A tryptophan on a β-strand marked one side of this site on O-succinylbenzoic acid–CoA ligase from Rhodococcus wratislaviensis, and an arginine-rich helix marked another. An 85-residue minibinder was mutated against it, with each round compared to the best design so far, called the reference. All structures and binding effects were computed rather than measured.

Target sequence, possibly a single domain of the enzyme: MAYIDQDGWLFIVDRRTDMMLSGEVNIYPAEVEDVMRVNAAIDDIAVLGLPDDEWGQRVHAVVVPSSTVEAGDVLAREILSATARSLAKFKIPKTLEFHESLPYSPTGKLLRRVLRDELTH

Starting binder: QFVPRAHFPLPNPPPGPGPQPLTGKSLAKYFTKEQRTFIMYLFDDIEDLMDSFPDPENLSKAEEARVQAFVDRRVEEFYEEQRQQ

Folding the sequences together gives this model.
Amino acid sequence: MAYIDQDGWLFIVDRRTDMMLSGEVNIYPAEVEDVMRVNAAIDDIAVLGLPDDEWGQRVHAVVVPSSTVEAGDVLAREILSATARSLAKFKIPKTLEFHESLPYSPTGKLLRRVLRDELTH
Amino acid sequence: QFVPRAHFPLPNPPPGPGPQPLTGKSLAKYFTKEQRTFIMYLFDDIEDLMDSFPDPENLSKAEEARVQAFVDRRVEEFYEEQRQQ
Repeated sequence: MAYIDQDGWLFIVDRRTDMMLSGEVNIYPAEVEDVMRVNAAIDDIAVLGLPDDEWGQRVHAVVVPSSTVEAGDVLAREILSATARSLAKFKIPKTLEFHESLPYSPTGKLLRRVLRDELTH
Repeated sequence: QFVPRAHFPLPNPPPGPGPQPLTGKSLAKYFTKEQRTFIMYLFDDIEDLMDSFPDPENLSKAEEARVQAFVDRRVEEFYEEQRQQ
């Protein structure tokens, strides 16, 4: 969690700073990831906030598809439709893309900065 | 409790008084596009730095100073880059 004051000071109160800030709400990537990870079409997933002029951040999903399915727009729509049954509309990823793998540290931690660099220009 | 902080000269600062929660609306309203992108990277880096300590809930004085110095350095680098543009 973070705070901003009238003098332009940003205070970083909680070490869980990976929270997505979309509109009036804070959305935890883990909540969205946990719901989506149940889908058999998904081998791995990372959810993060990307810059958005309207929302501050938009919810974006990077999905490693199961080897048994074909990646593409049809699969993306099926995944998002299935996710809608278990998440409030504003938590559903606004955009989704497929990757072959996600970047992990040697200890198994998702390297969100590396992933963000791959996605942000 | 230790609270890292960063200063941003804002073109349209929030009305006072006192701190308010950072939300998607406040990001979009008060920060430039470049500041918003930097803040996202800064948050990623702070999380990684905090996770490198053996007990992130109970930092030593030296560890607190390292976190704040890291934040200060990143903010200085950001504004030096902005001044070059």

In the starting model, the binder's strand paired with the target strand carrying Trp9, and a proline-rich loop ran along target residues 2 to 6. The binder's first helix met target Gly23, while its second faced target Arg113 and Arg116.

Round 1 combined R5N, Q20V and R66E. Binder Arg5 had rested on target Trp9 and Phe11, loop residue Gln20 had bonded backbone to backbone with target Ile4, and Arg66, in the third helix, had no steady contact. Predicted affinity rose, and all three mutations were kept. Asn5 and Val20 preserved the old contacts, Glu66 stayed clear, and binder Leu22 gained a backbone hydrogen bond to target Asn26. Removing two arginines may have suited a partly basic site, but no mutation could be credited alone.

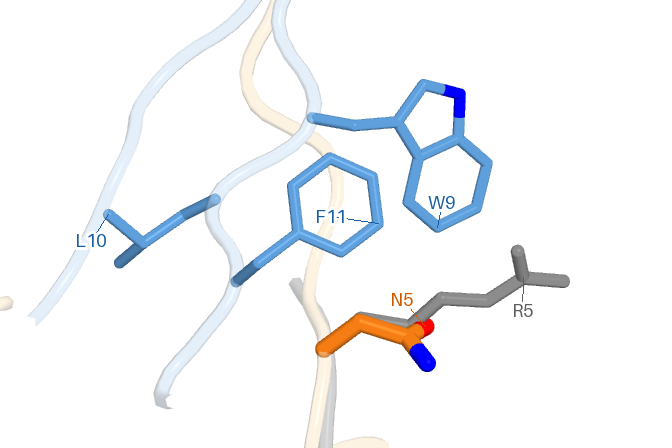
R5N beside target Trp9, Leu10 and Phe11, with the old side chain gray, the new one orange and target residues blue. In every panel, a dashed line is a polar contact in that particular model; some don't hold up in repeat predictions, and the text doesn't count them.

Round 2 introduced L27H and E57V. Leu27, in the binder's first helix, had leaned on target Leu21, and loop residue Glu57 had formed a salt bridge with target Arg15. The predicted hold was far looser, and the reference stayed. The model could not place the variant reliably. A polar ring in a hydrophobic contact, the loss of a charge pair, or both could have been responsible.

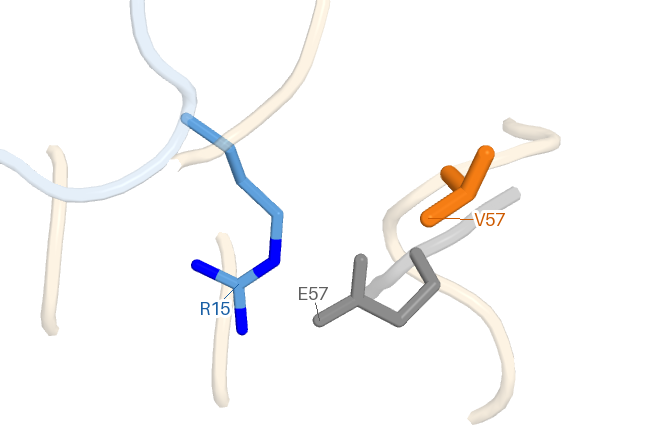
E57V near target Arg15, overlaid on the reference pose.

Round 3 made three loop mutations, L10F, P21V and L22T. Binder Leu10 had touched target Ile4 and Gly8, and Pro21 had lain against target Tyr3. Leu22 had nestled among target Ala2, Leu10 and Leu21, with backbone bonds to Ala2 and Asn26. The prediction put the variant far below the reference, with no dependable bound arrangement. Shrinking the well-surrounded Leu22 to a polar threonine was a plausible cause, though untested alone.

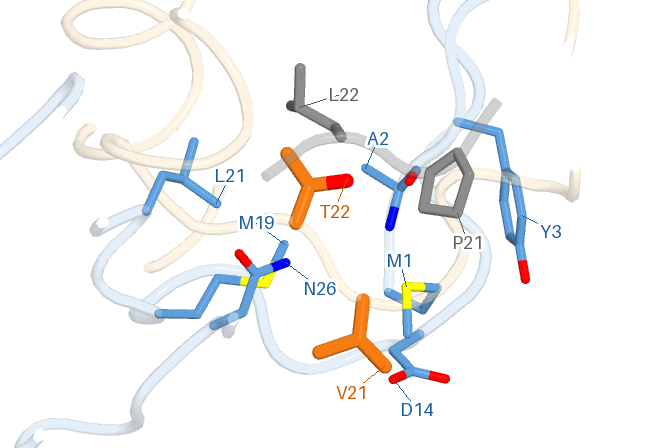
L22T and P21V near target Ala2, Tyr3, Leu21 and Asn26, overlaid on the reference pose.

Round 4 tested E47D in the second helix, where Glu47 had hydrogen-bonded to target Thr17 and sat against the like-charged Asp18. With this mutation, the modelled association deteriorated sharply, and the binding pose became uncertain. Aspartate retained the charge on a shorter side chain, perhaps losing the reach to the target backbone while still repelling Asp18.

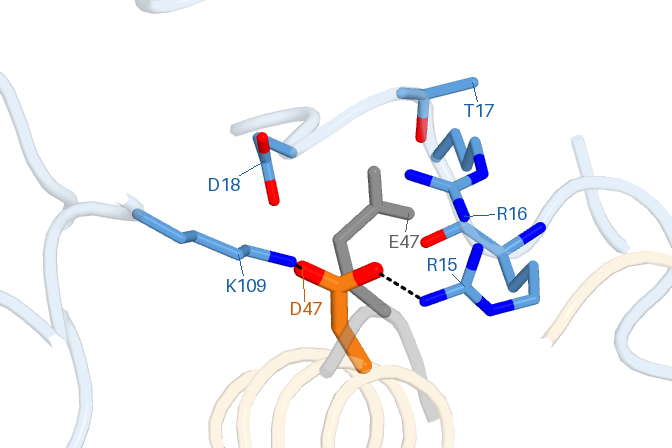
E47D near target Arg15, Thr17, Asp18 and Lys109.

Round 5 made P4V in the binder's strand, where Pro4 had touched target Ile12 and shared a backbone bond with it. The variant was predicted to perform better and became the reference. Val4 kept the bond, though not the packing, while binder Phe2 gained contact with target Arg15 and Val20 with target Ile4. Proline lacks a backbone NH and fits strands poorly, so its removal probably eased the pairing.

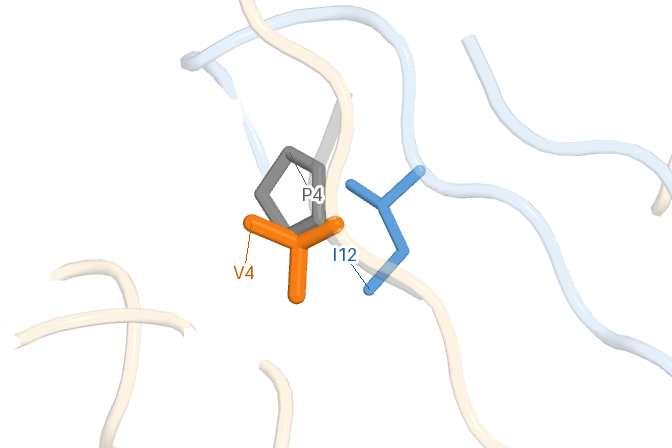
P4V beside target Ile12.

Round 6 paired A6F with R74K. Ala6, in the binder's strand, had bonded to the backbone of target Leu10, and Arg74, in the third helix, had sat near the like-charged target Arg113. Predicted affinity fell, and neither mutation was kept. Lys74 made no steady contact. Phe6 settled on target Leu10, but binder Leu22 lost touch with that residue, so the ring may have crowded an already occupied patch.

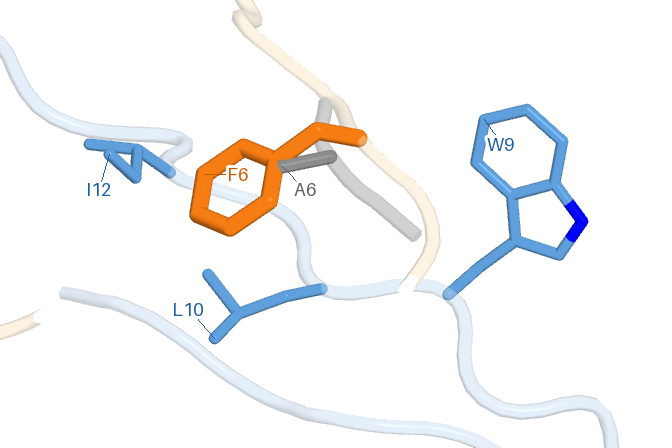
A6F near target Trp9, Leu10 and Ile12.

Round 7 tried A28K in the first helix, where Ala28 had only grazed target Asp53, Glu54 and Gly56. The computed hold tightened, and the mutation was carried forward. Lys28 lay along Glu54 and hydrogen-bonded to the backbones of Asp53 and Glu54. A long, positive side chain apparently suited this acidic loop, even though binder Arg36 lost its salt bridge to target Asp53.

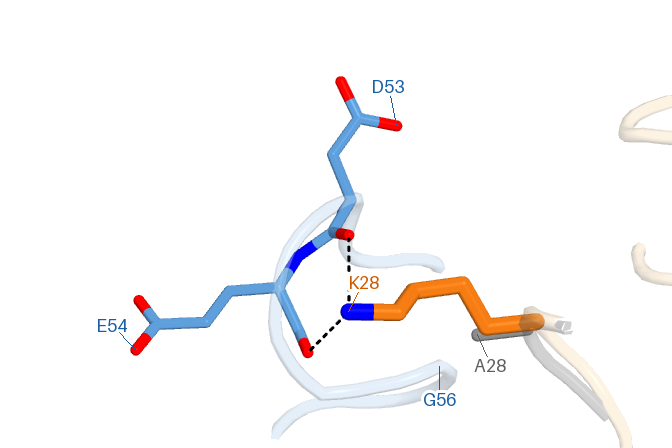
A28K near target Asp53, Glu54 and Gly56.

Round 8 changed two strand residues, with H7Y and F8S. Binder His7 had hydrogen-bonded to the backbone of target Asp7 and touched Gly8 and Trp9. Binder Phe8 had paired with target Gly8 and covered Leu10. The prediction placed the variant far below the reference, and no trustworthy pose emerged. Serine could not supply the phenyl ring's hydrophobic cover, and tyrosine may have forfeited the histidine's bond.

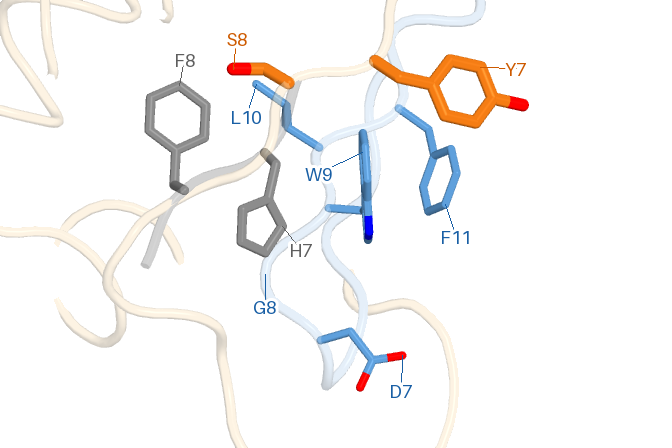
H7Y and F8S near target Asp7, Gly8, Trp9 and Leu10, overlaid on the reference pose.

Round 9 made G16H in the proline-rich loop, where Gly16 had just brushed target Gln6. The modelled association deteriorated greatly, leaving no reliable pose, and glycine was retained. So slight a contact did not explain the loss. The loop may have needed a backbone shape that glycine adopts more readily than other residues.

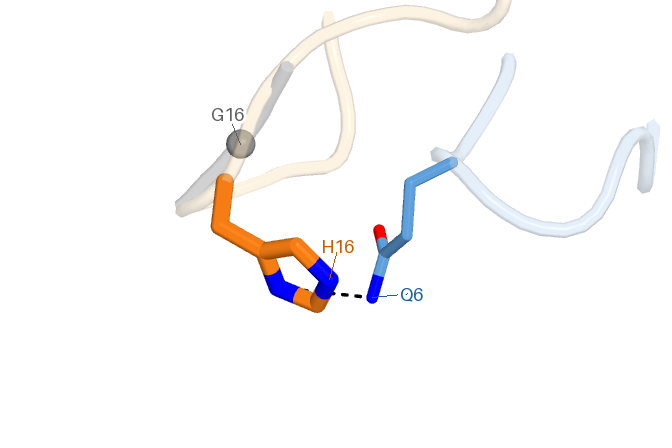
G16H near target Gln6.

Round 10 combined H7Y with M40E. Binder His7 had bonded to target Asp7 beside Gly8 and Trp9, and Met40, in the second helix, had rested on target Pro51 and Arg116. The variant was predicted to perform far worse than the reference. Tyr7 kept the packing but lost the hydrogen bond. Glu40 gained a salt bridge to target Arg116 and a hydrogen bond to Gln57, yet these may not have repaid the cost of holding a charge against Pro51. H7Y, shared with round 8, was also suspect.

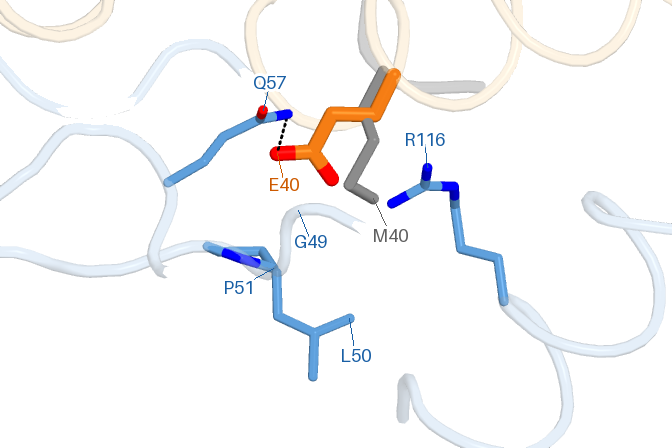
M40E near target Pro51, Gln57 and Arg116.

Round 11 brought L10I, P13Q and K33Y. In the binder's long loop, Leu10 had touched target Gly8 and Pro13 had touched target Gln6, while Lys33, in the second helix, had paired with target Asp53. Predicted affinity dropped steeply, with no convincing pose, and all three were discarded. The variant gave up both a stiffening proline and a salt bridge. Like round 3, it also replaced binder Leu10, whose own part remained unresolved.

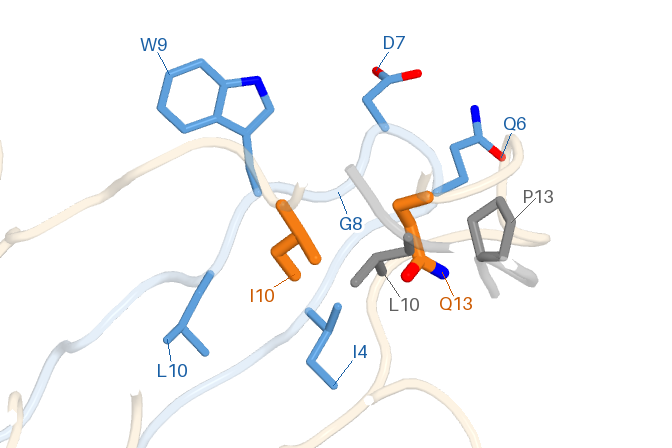
L10I and P13Q near target Ile4, Gln6 and Gly8, overlaid on the reference pose.

Round 12 joined V4A with D48L. Binder Val4 had bonded to the backbone of target Ile12, and Asp48, in the second helix, had formed a salt bridge with target Lys109. The predicted hold was about the same, so the reference stood. Ala4 kept the bond, consistent with the backbone mattering most there, and binder Val3 gained contacts as Phe2 lost them. Leu48 reached target Leu111, possibly offsetting the missing salt bridge.

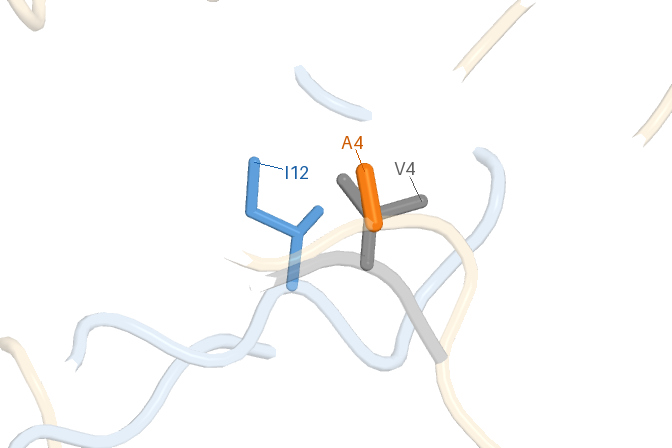
V4A beside target Ile12.

Round 13 tested Q1E and L27M. Binder Gln1 had made no steady contact, and Leu27 had leaned on target Leu21. The prediction placed the variant below the reference. Glu1 remained unengaged and Met27 still touched Leu21, so the contacts offered little explanation. Together with round 2, this hinted that leucine fitted position 27 best, although neither round isolated it.

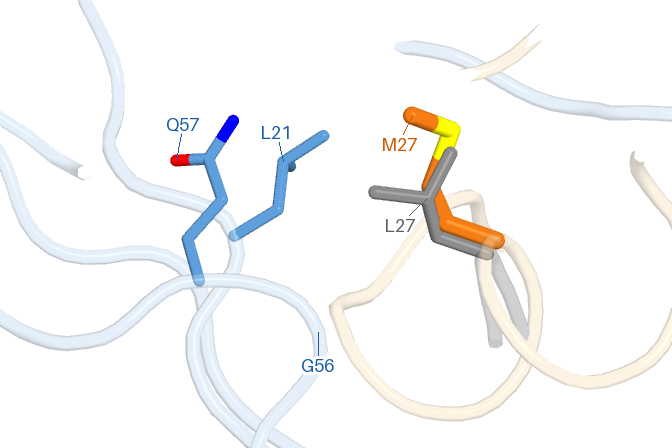
L27M near target Leu21, Gly56 and Gln57.

Round 14 made D44E in the second helix, where Asp44 had formed a salt bridge with target Arg116. The modelled association deteriorated markedly, and the reference was unchanged. Glu44 kept the bridge and added contact with target Arg113, while binder Lys33 lost its pairing with target Asp53. The longer side chain may have nudged the helix in this design, but the contacts hardly accounted for so large a drop.

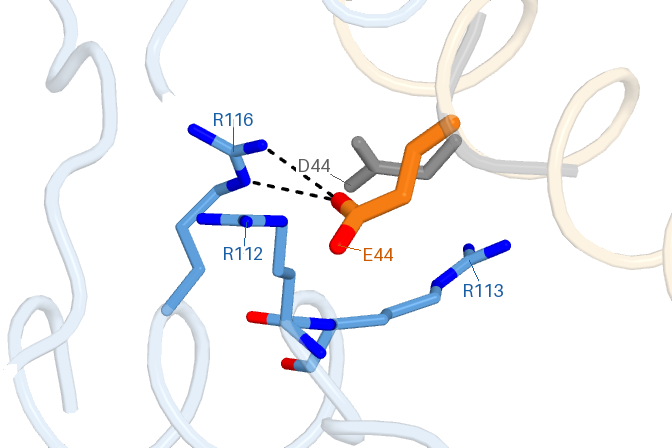
D44E near target Arg112, Arg113 and Arg116.

Round 15 combined T37V and E47S, both in the second helix. Thr37 had skimmed target Pro51, and Glu47 had bonded to target Thr17 while pressing on Asp18. The variant was predicted to perform better and became the reference. Val37 still only skimmed Pro51, and Ser47 kept the backbone bond to Thr17 without a charge beside Asp18. Relief of that repulsion would fit the contrast with E47D, although valine may also have helped.

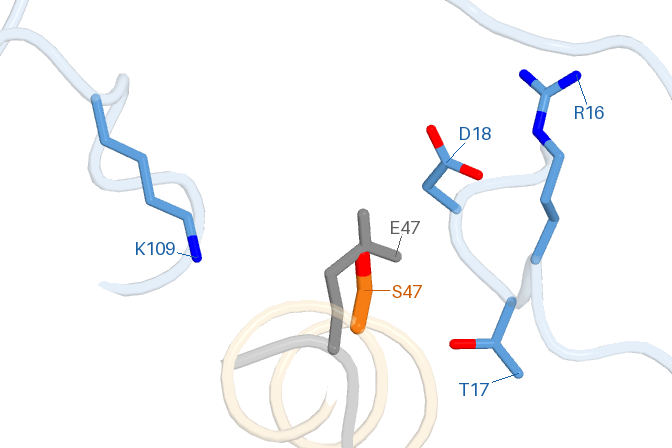
E47S near target Thr17, Asp18 and Lys109.

Round 16 tried R36Q in the second helix, where Arg36 no longer had a steady target partner. Predicted affinity rose, and the mutation was kept. Gln36 lightly touched target Gly56, binder Lys28 gained contact with the same glycine, and binder Thr23 bonded to the backbone of target Gly23. Removing an unpaired positive charge may have let nearby residues settle closer.

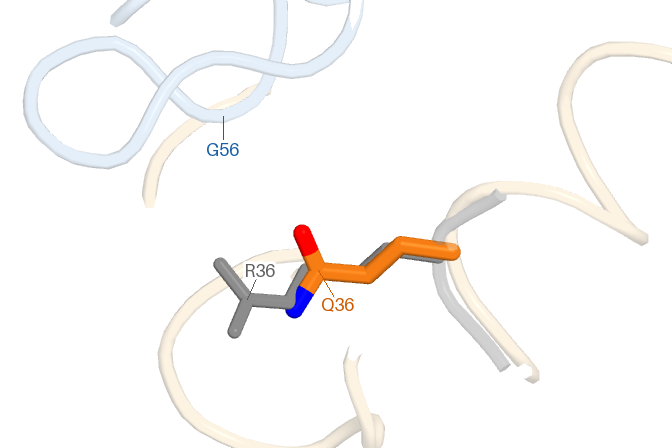
R36Q near target Gly56.

Round 17 made Y41N in the second helix. Tyr41 had lain across target Arg113, Arg116 and Asp117, hydrogen-bonding to Asp117 and Thr120. The computed hold was far looser, so tyrosine stayed. Asn41 touched Arg113 and bonded to Arg116 but lost both original bonds. A small amide probably could not replace a broad ring against the arginine side chains.

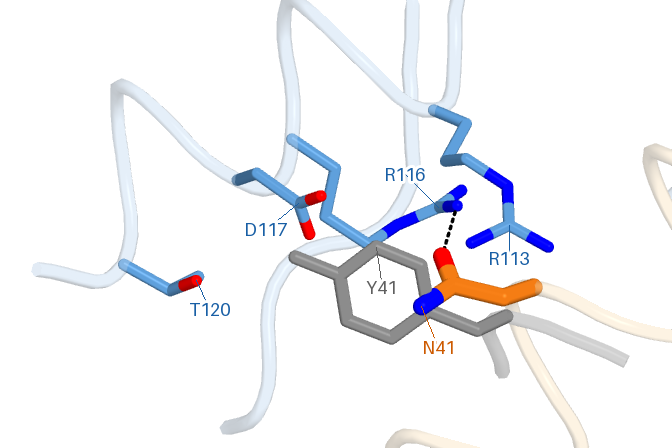
Y41N near target Arg113, Arg116, Asp117 and Thr120.

Round 18 paired D44E with E63D. Binder Asp44 had bridged to target Arg116, and Glu63, in the third helix, had no steady contact. The prediction placed the variant above the reference, and both mutations were adopted. Glu44 kept the bridge and also lay against Arg116, while Asp63 stayed clear and binder Tyr41 lost its bond to target Asp117. The contacts did not explain the reversal from round 14. The intervening mutations at positions 36, 37 and 47, or E63D itself, may have made the difference.

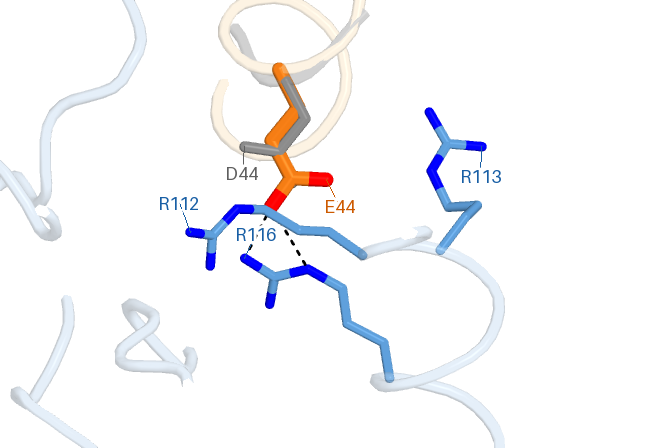
D44E near target Arg112, Arg113 and Arg116.

Round 19 introduced V20Y and G24S. Binder Val20 had shared a backbone bond with target Ile4, and Gly24, in the first helix, had shared one with target Gly23. The modelled association deteriorated severely, no pose could be trusted, and the reference stood. Added bulk at either position could have obstructed these close backbone approaches.

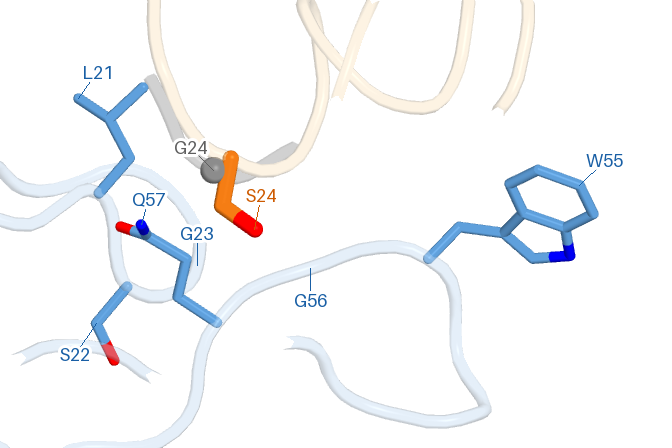
G24S near target Leu21, Gly23, Trp55 and Gly56, overlaid on the reference pose.

The best design was that of round 18, carrying P4V, R5N, Q20V, A28K, R36Q, T37V, D44E, E47S, E63D and R66E. It was predicted to bind far better than the starting binder, with a confidently modelled interface.

Final binder: QFVVNAHFPLPNPPPGPGPVPLTGKSLKKYFTKEQQVFIMYLFEDISDLMDSFPDPENLSKADEAEVQAFVDRRVEEFYEEQRQQ

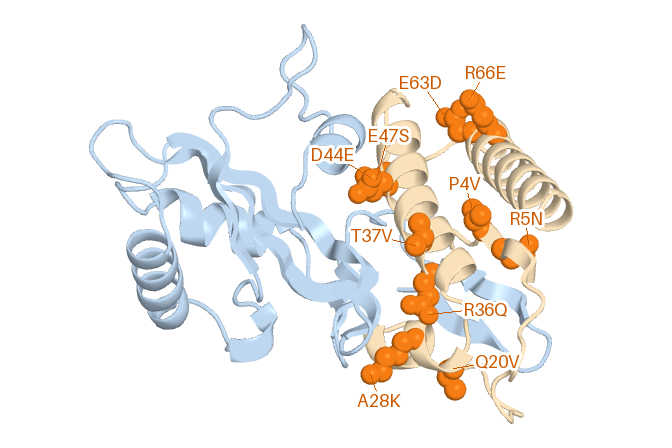
The final complex, with the target pale blue, the binder pale orange and side chains that differ from the start shown as orange spheres.

Overall, the predictions favored a binder that paired its backbone with the target through positions 4, 6, 8, 20, 22 and 24, with valine or possibly alanine rather than proline at 4. They favored keeping Ala6, Gly16 and Gly24 small, His7 bonded to target Asp7, and hydrophobic Phe8, Leu22, Leu27 and Met40 over target Leu10, Leu21 and Pro51. Apart from Gly16, the evidence for keeping those residues came from combined mutations.

The clearest single-mutation preferences were lysine at 28 beside target Asp53 and Glu54, neutral glutamine at 36, and tyrosine at 41 across target Arg113 and Arg116. The best design also set acids at 44, 45, 48 and 51 against the target's basic residues, although the preferred length at 44 depended on context and the acid at 48 appeared replaceable. Beside target Asp18, a small neutral residue at 47 seemed preferable to an acid. The predictions argued against bulk at close backbone contacts, polar replacements for hydrophobic anchors, and assuming that a new salt bridge would improve a design.